The target is beta-microseminoprotein, a small, disulfide-rich secreted protein of mammals. Its sequence is: MKSLLGTLVVLATFVTLCNSQCYLIPNKNVALNECQDLDGVSHPLNSVWKTKDCKECTCGQDAISCCNTAAIPVDYDTDKCQKIFNTETCTFTVVEKKDPGKTCAVTGWVL

The binder is a nanobody (VHH) that starts as: QVQLQESGGGLVQAGGSLRLSCAASGNIFSYYAAGWYRQAPGKEREFVAAINPNGIPIYADSVKGRFTISRDNAKNTVYLQMNSLKPEDTAVYYCASKANRYWGQGTQVTVSS

Co-folded model of the target and the binder:
């Protein structure tokens, strides 16, 4: 019987750690001159596309490389505030956890 | 790969204005956030302003209302219009993009009293 734990491990190994702004999905079908993304959609070799969560992906010979496109907030009060991503604007905002209608100060961003 | 080149720095009197430019050697600003950091002597580098790919700007509190970031994607260039300059704005200004992987060499801004 395949276990839920075994499935999670396989998924984790396919989405390997890159730097904080990009991730890689290994391309096991290099001989087909295309990549298959996590949703099962095929992309030609060297093609570039945007995901619905606002990443830019490229089909390389060995892997799909997906990178953040938006400025990412990194310096704010993490006890009282949380970052929220808006997929329509492809931007982060930082808001109070108790009142998401109120924004928080952010003193550092990664561009 | 992609190179960033700042220009437009210089010496200006307090209350004056300067416009910085950051030209990219490739089409990067249509896809990635880009912006400006600055570093004064003996201080840590600090965030100044950024522009997201959709054109939405972000500003540090210390420059809000005085600085305006913009871009021209046809010229692969990001601009920082700096108005009402103060001596504390004196620094080397650096352009950065693509998860802080690409940096320019910096351009000096000096604001005299």
């Amino acid at each position: 019987m395949k276990s839920l734990l075994g499935t999670l491990v396989v998924l984790a190994t396919f989405v390997t750690l890159c730097n904080s702004q990009c991730y890689l999905i290994p391309n096991k079908n290099v001989a087909l001159n295309e990549c298959q993304d996590l949703d099962g959609v095929s992309h030609p070799l060297n093609s570039v596309w945007k995901t619905k969560d606002c990443k830019e992906c490229t089909c390389g010979q060995d892997a799909i490389s997906c990178c953040n496109t938006a400025a990412i907030p990194v310096d704010y009060d993490t006890d009282k505030c949380q970052k929220i991503f808006n997929t329509e604007t492809c931007t982060f905002t930082v808001v109070e956890k108790k009142d998401p209608g109120k924004t928080c100060a952010v003193t550092g961003w990664v561009l | 790969q992609v190179q960033l080149q700042e220009s437009g720095g210089g010496l200006v009197q307090a209350g004056g204005s300067l416009r910085l430019s950051c030209a990219a050697s490739g089409n990067i600003f249509s896809y990635y956030a880009a912006g400006w950091y600055r570093q004064a002597p003996g201080k840590e580098r600090e965030f100044v302003a950024a522009i997201n790919p959709n054109g939405i700007p972000i500003y540090a509190d210390s420059v809000k209302g005085r600085f305006t970031i913009s871009r021209d994607n046809a010229k692969n260039t990001v601009y920082l219009q700096m108005n009402s300059l103060k001596p504390e704005d004196t620094a080397v200004y650096y352009c950065a993009s693509k998860a802080n992987r690409y940096w320019g060499q910096g351009t000096q801004v000096t604001v005299s009293s």

The site spans the target's Lys50 and Glu56, the stretches Cys67 to Ile72 and Glu88 to Thr91, and the C-terminal Trp109, Val110 and Leu111. Both chains are numbered sequentially, without an antibody scheme. All structures and binding effects here are computed, and experiments would be needed to confirm them. Each design is made from, and compared with, the best one so far, called the template.

Q: Binder Tyr32 hydrogen-bonds to target Glu56 and rests against Asn68 and Thr69. Binder Pro57 has no stable contact, while Ala99 touches target Gln21 and pairs backbones with Leu111. What do Y32F, P57T and A99G do?

A: The design ranks better and becomes the template. Phe32 gives up the hydrogen bond but adds target Cys67, Thr57 stays out of the interface, and Gly99 keeps the backbone pairing while leaving Gln21. Glycine may relax the loop, though this design cannot apportion the credit.

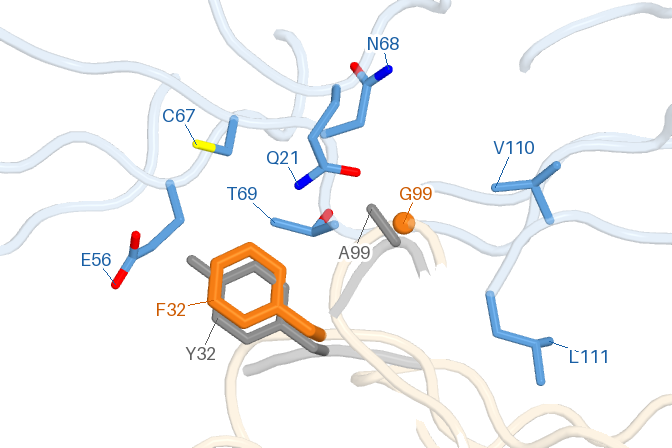
Y32F and A99G near target Glu56, Thr69 and Leu111, with old side chains gray, new ones orange and target residues blue. Each close-up shows one of several predicted models, with close polar atoms joined by dashes; the description keeps to bonds found in a majority of the models.

Q: Binder Pro53 lies against target Thr69, while Asn54 and Lys98 hydrogen-bond to the backbones of target Thr89 and Leu111, respectively. How do P53F, N54Y and K98R fare?

A: Predicted binding is much weaker. Phe53 reaches target Lys50, Thr69 and Cys90, and Tyr54 covers Glu88 to Cys90, but both hydrogen bonds disappear. Binder Asn52 also switches from target Ala71 to Thr89, suggesting that the rings displace CDR2.

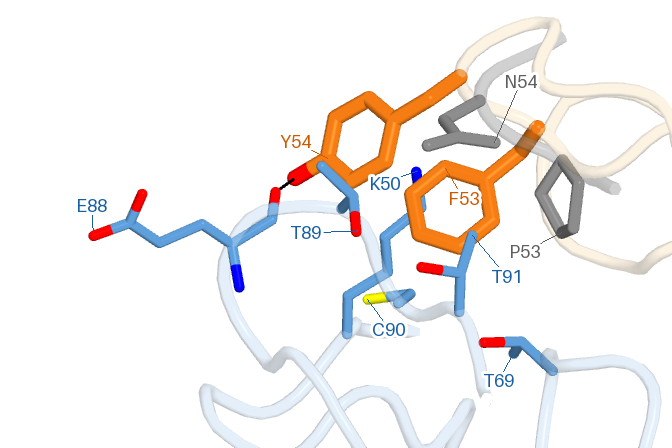
N54Y and P53F beside target Lys50, Thr69 and Glu88 to Thr91.

Q: Binder Tyr31 leans on target Glu56. Binder Gly99 and Asn100 both bond to the backbone of target Leu111, with Asn100 also touching Val110. What follows from Y31V, G99P and N100K?

A: The design ranks far worse, and no reliable complex emerges. Proline lacks an amide hydrogen and restricts the backbone, so it may spoil the pairing with Leu111, although the other substitutions could contribute.

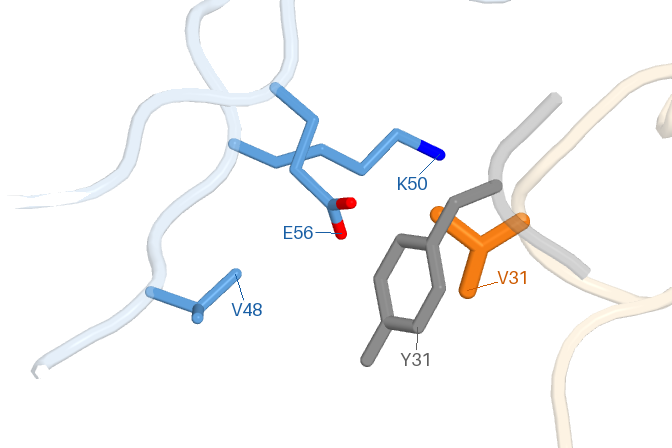
Y31V near target Val48, Lys50 and Glu56.

Q: Binder Ser30 and Thr57 make no lasting contacts, and Gly99 pairs with target Leu111. What is the effect of S30R, T57P and G99A?

A: The combination is predicted to be strongly deleterious. Arg30 and Pro57 find no partner, and Ala99 touches target Gln21 but loses the backbone pairing. Binder Asn52 lets go of target Ala71 and Thr91, and Phe32 of target Asn68, so the fit seems to loosen across all three loops.

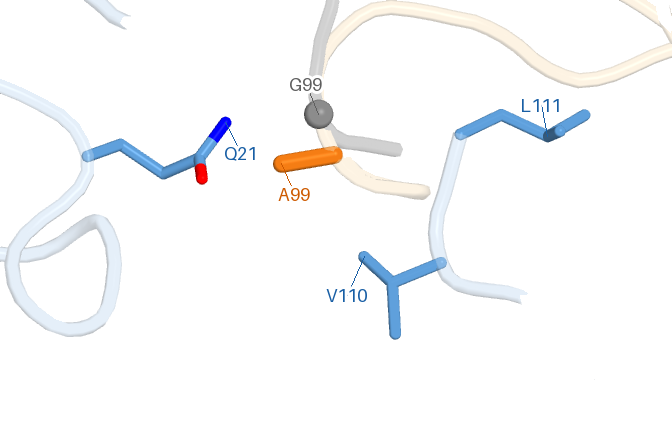
G99A with target Gln21, Val110 and Leu111.

Q: What does G99A do alone, adding just a methyl group to the residue paired with target Leu111?

A: Predicted binding is reduced. Ala99 keeps its pairing and meets target Gln21, but neighboring binder Lys98 loses its backbone bond to Leu111. The methyl apparently disturbs the loop without gaining enough in return, which suggests that A99G contributed to the first design's improvement.

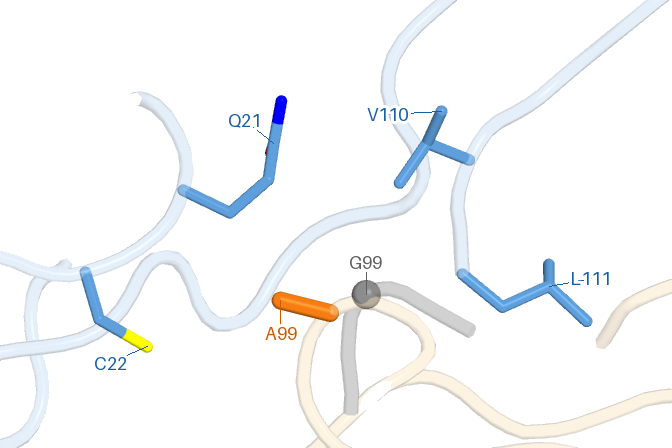
G99A amid target Gln21, Cys22, Val110 and Leu111.

Q: Binder Ser97 grazes target Leu111, whose backbone pairs with binder Lys98 and Gly99. How does a design with S97N, K98R and G99R rank?

A: It ranks far worse. The nanobody cannot be placed with confidence, so there are no contacts to explain why. Three consecutive larger side chains might crowd the target's C-terminus.

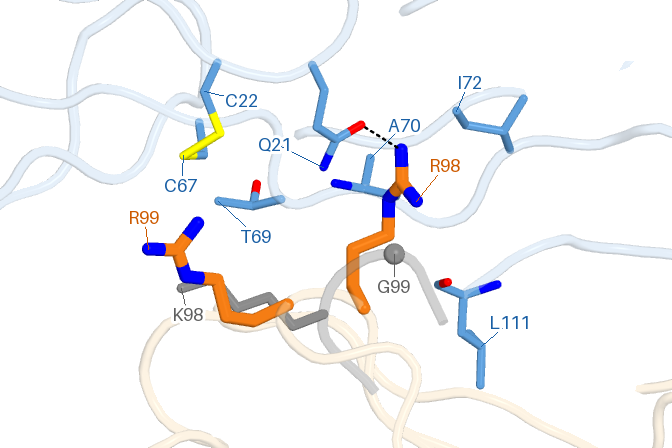
K98R and G99R near target Cys67, Ile72 and Leu111.

Q: The ring of binder Tyr31 sits against target Glu56. What happens with Y31N?

A: The substitution is predicted to be beneficial and joins the template. Asn31 only brushes target Glu56 and Thr69, and binder Lys98 loses its backbone bond to target Leu111, so the contacts do not explain the gain. A small polar residue may simply suit this charged edge better than a ring.

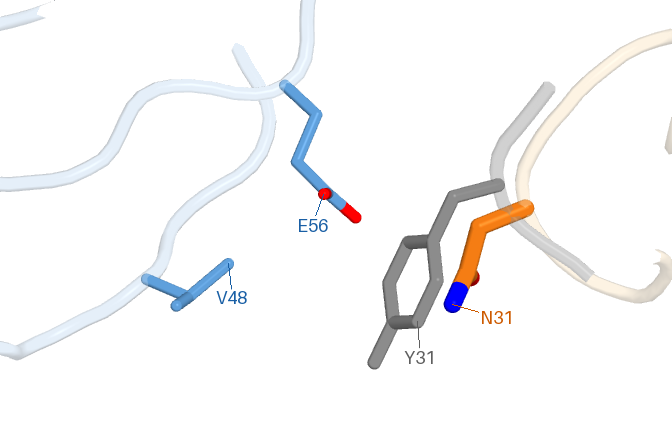
Y31N next to target Val48 and Glu56.

Q: Binder Asn31 skims target Glu56 and Thr69. Binder Ala33 pairs backbones with Thr69 and nestles against target Ala70 and Ala71, while Asn52 bonds to the Ala71 backbone and touches target Thr91. What do N31Y, A33S and N52Q bring?

A: Predicted binding is weaker. Ser33 adds hydrogen bonds to the Thr69 and Ala71 backbones and Gln52 keeps its predecessor's partners, but binder Pro53 and Ile56 lose contacts. Tyr31, back against Glu56, reverses a favorable substitution and could account for the decline.

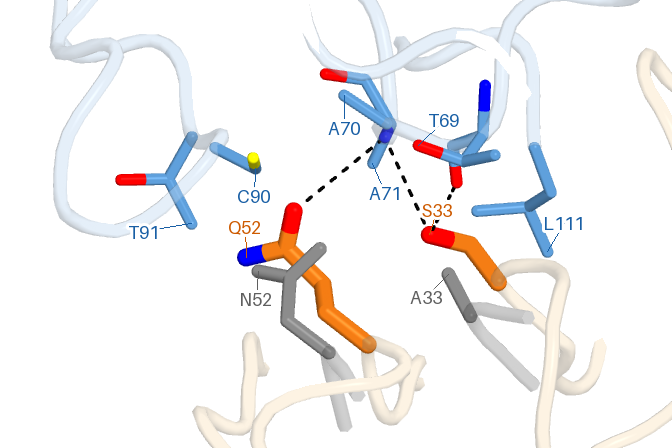
A33S and N52Q facing target Thr69, Ala70, Ala71 and Thr91.

Q: Binder Gly35 and Ser97 lightly touch target Leu111, and Ile58 lies against target Trp109. What comes of G35I, I58L and S97I?

A: Predicted binding is greatly reduced, with no dependable bound arrangement. Two isoleucines may fill the space that Leu111 needs, though the altered shape at position 58 could also matter.

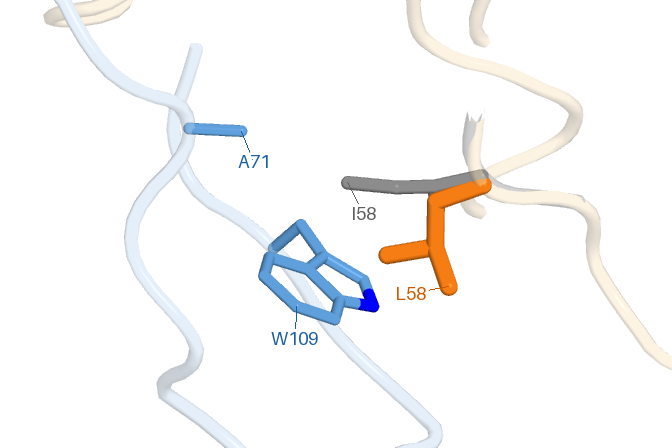
I58L by target Ala71 and Trp109, with the variant overlaid on the template's bound position.

Q: Binder Ala34 makes only marginal contact with target Leu111. What does A34S do?

A: It is predicted to be neutral, and the template keeps alanine. Ser34 is just as peripheral, although binder Ala33 now reaches Leu111. The hydroxyl appears to find no use at the interface.

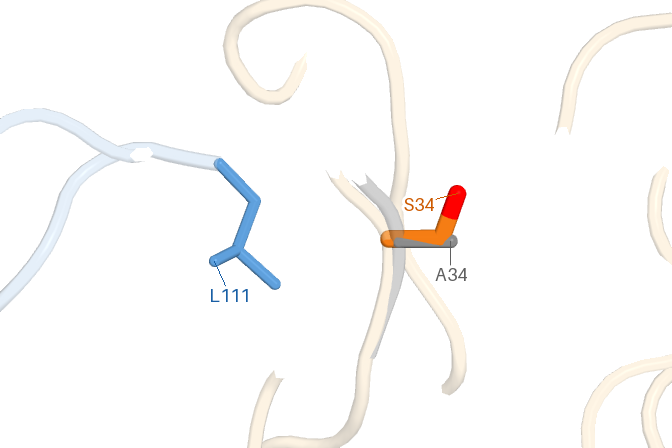
A34S near target Leu111.

Q: Binder Ser30 has no regular partner, Asn31 brushes target Glu56 and Thr69, and Gly99 pairs with target Leu111. How do S30R, N31Y and G99A perform?

A: Together they rank far worse. Arg30 stays unengaged, Tyr31 meets Glu56 and Ala99 adds target Gln21, while CDR2 loses contacts with target Thr69, Ala71 and Thr91. Tyr31 and Ala99 each rank below the template's residue in single comparisons, so their costs probably accumulate.

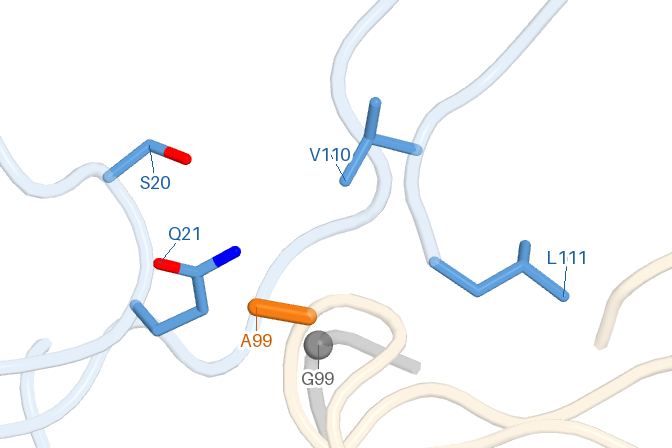
G99A beside target Ser20, Gln21, Val110 and Leu111.

Q: Binder Asn31 has glancing contacts with target Glu56 and Thr69, as Ala34 and Lys98 do with target Leu111. What results from N31Y, A34T and K98G?

A: The set is predicted to be strongly deleterious. Tyr31 lies against target Lys50 and Glu56, Thr34 remains marginal, and Gly98 loses contact. CDR2 shifts its hydrogen bonding from target Ala71 toward Glu88 to Cys90. Beyond the cost of tyrosine, a second consecutive glycine may leave CDR3 too mobile.

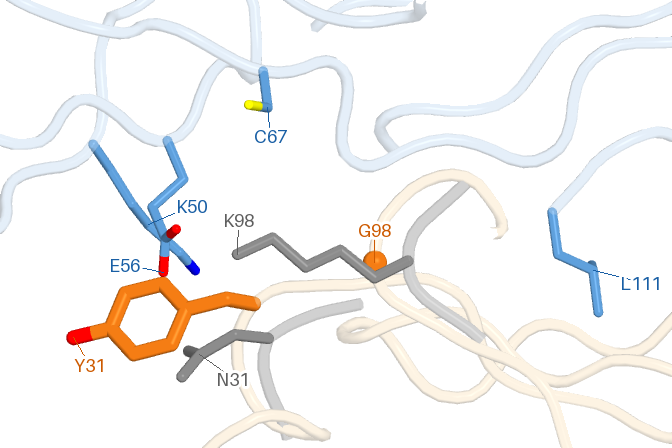
N31Y and K98G with target Lys50, Glu56, Cys67 and Leu111.

Q: Binder Phe32 covers target Glu56, Asn68 and Thr69, Asn52 engages target Ala71 and Thr91, and Ser97 grazes target Leu111. What about F32G, N52G and S97T?

A: This design ranks worse. Gly32 scarcely reaches Thr69, Gly52 has no stable partner, and Thr97 still only grazes Leu111. Binder Gly99 also loses its backbone pairing. New hydrogen bonds from binder Asn54 and Asn100 apparently cannot make up for these losses.

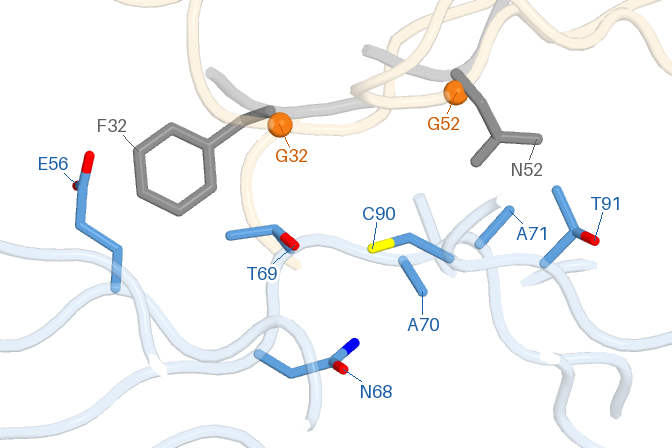
F32G and N52G opposite target Glu56, Thr69, Ala71 and Thr91.

Q: Binder Asn31 skims target Glu56 and Thr69, Ile58 rests on target Trp109, and Ser97 borders target Leu111. Where do N31T, I58T and S97D lead?

A: Predicted binding is much weaker, and the modelled complex is too uncertain to interpret. Threonine offers Trp109 less hydrophobic surface, and aspartate puts a negative charge near the target's terminal carboxylate. Either could be costly.

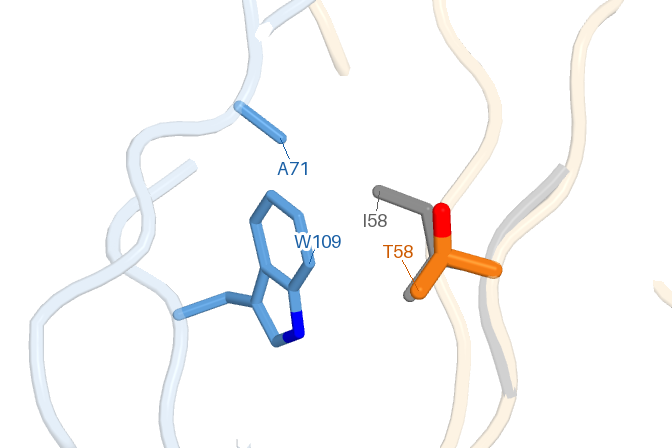
I58T near target Ala71 and Trp109, with the variant superimposed on the bound template.

Q: Binder Phe32 contacts target Glu56, Asn68 and Thr69, Pro53 also touches Thr69, and Gly99 pairs with target Leu111. How do F32W, P53Q and G99H fare?

A: Predicted binding is improved, and all three enter the template. Trp32 hydrogen-bonds to Glu56, and Gln53 bonds to Thr69 while touching target Cys90. His99 keeps the Leu111 pairing, bonds to the backbones of target Asn68 and Ala70, and fits against Ile72 and Val110. These side chains probably help by combining close fit with hydrogen bonds, which alanine's methyl at position 99 cannot supply.

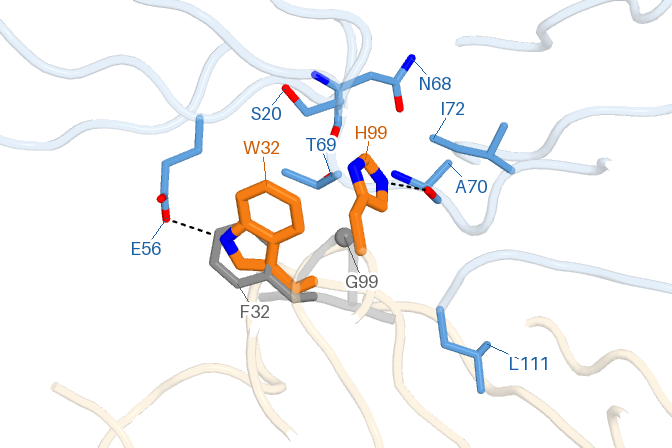
G99H and F32W among target Glu56, Asn68, Ala70, Ile72 and Leu111.

Q: Binder Ala34 borders target Leu111, Gln53 bonds to target Thr69, and His99 bridges target Asn68, Ala70 and Leu111. What is the effect of A34S, Q53P and H99A?

A: The design ranks worse. Pro53 touches Thr69 without a hydrogen bond, and Ala99 keeps the Leu111 pairing but trades histidine's other contacts for target Gln21. Binder Asn31 and Trp32 also lose their bonds to target Glu56. Since A34S alone is predicted to be neutral in the previous template, position 53, 99 or both are the likely cause.

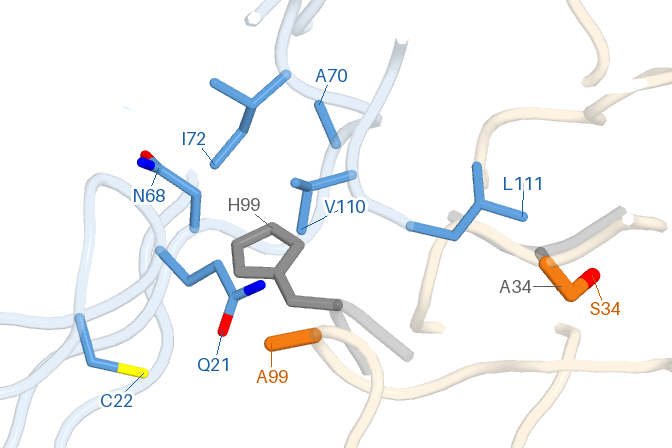
H99A and A34S near target Gln21, Asn68, Ala70 and Leu111.

Q: Binder Trp32 lies against target Glu56 and Thr69 and hydrogen-bonds to the former. What does W32F do?

A: It is predicted to be deleterious, so tryptophan stays. Phe32 spreads onto target Cys67 and Asn68 but cannot donate a hydrogen bond, and binder Asn31 loses its backbone bond to Thr69. The indole's shape and NH group together may hold CDR1 in a better position.

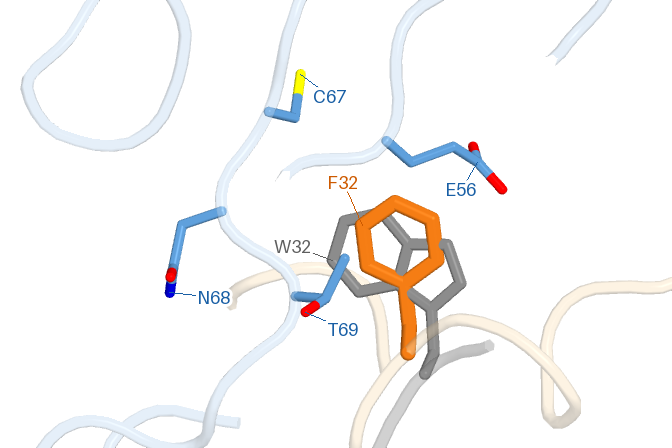
W32F against target Glu56, Cys67, Asn68 and Thr69.

Q: Binder Ala33 pairs with target Thr69 and fits against Ala70 and Ala71, while Gly35 and Ser97 just reach target Leu111. What happens with A33F, G35Q and S97G?

A: Predicted binding is sharply reduced, and no trustworthy placement on the target is found. Phenylalanine is plausibly too large where the backbones meet, and glutamine may crowd Leu111, but the three effects cannot be separated.

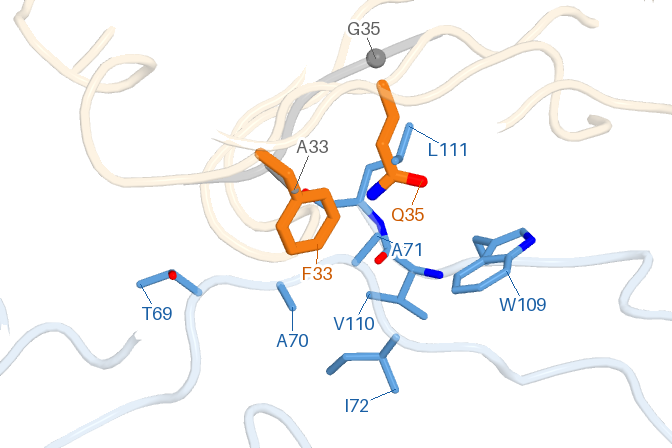
A33F and G35Q near target Thr69 to Ile72 and Trp109 to Leu111, with the variant overlaid on the bound template.

The best design overall is the template formed by F32W, P53Q and G99H. Relative to the start it carries Y31N, Y32W, P53Q, P57T and A99H, and it ranks far better, with a confidently predicted interface. Its sequence is: QVQLQESGGGLVQAGGSLRLSCAASGNIFSNWAAGWYRQAPGKEREFVAAINQNGITIYADSVKGRFTISRDNAKNTVYLQMNSLKPEDTAVYYCASKHNRYWGQGTQVTVSS

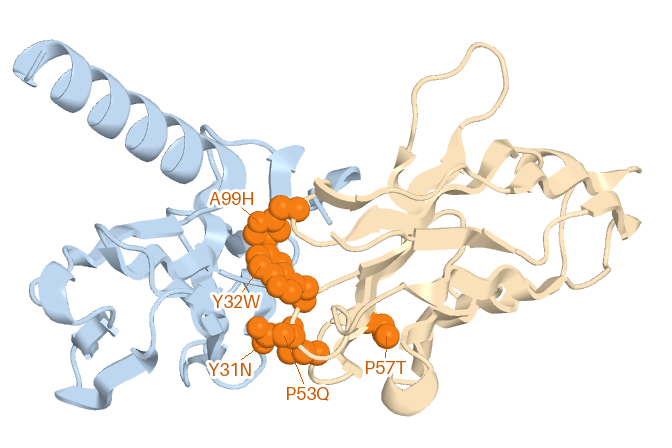
The final complex, with the target pale blue, the binder pale orange and side chains that differ from the start as orange spheres.

The predictions favor a binder that satisfies this target's exposed backbone. Binder Ala33 pairs with target Thr69, binder residues 98 to 100 hold target Leu111, and binder Asn52 and Asn54 bond to the backbone around target Thr89. The aromatic and aliphatic side chains of binder Tyr37, Phe47 and Ile58 cover target Trp109 and Leu111.

Near target Glu56, single substitutions support a small polar asparagine over tyrosine at binder position 31, and a hydrogen-bonding tryptophan over phenylalanine at 32. At 99, glycine ranks above alanine, and histidine offers a polar ring that links two target segments. His99 and the polar Gln53 are favored in combination, with their separate contributions unknown.

The predictions disfavor Tyr31 and Ala99 in the binder. With less certainty, because the substitutions come in groups, they also argue against bulk at 33 and 35, aromatic rings at 53 and 54, glycine at 32, 52 or 98, proline or arginine at 99, and replacing Ile58 or Ser97.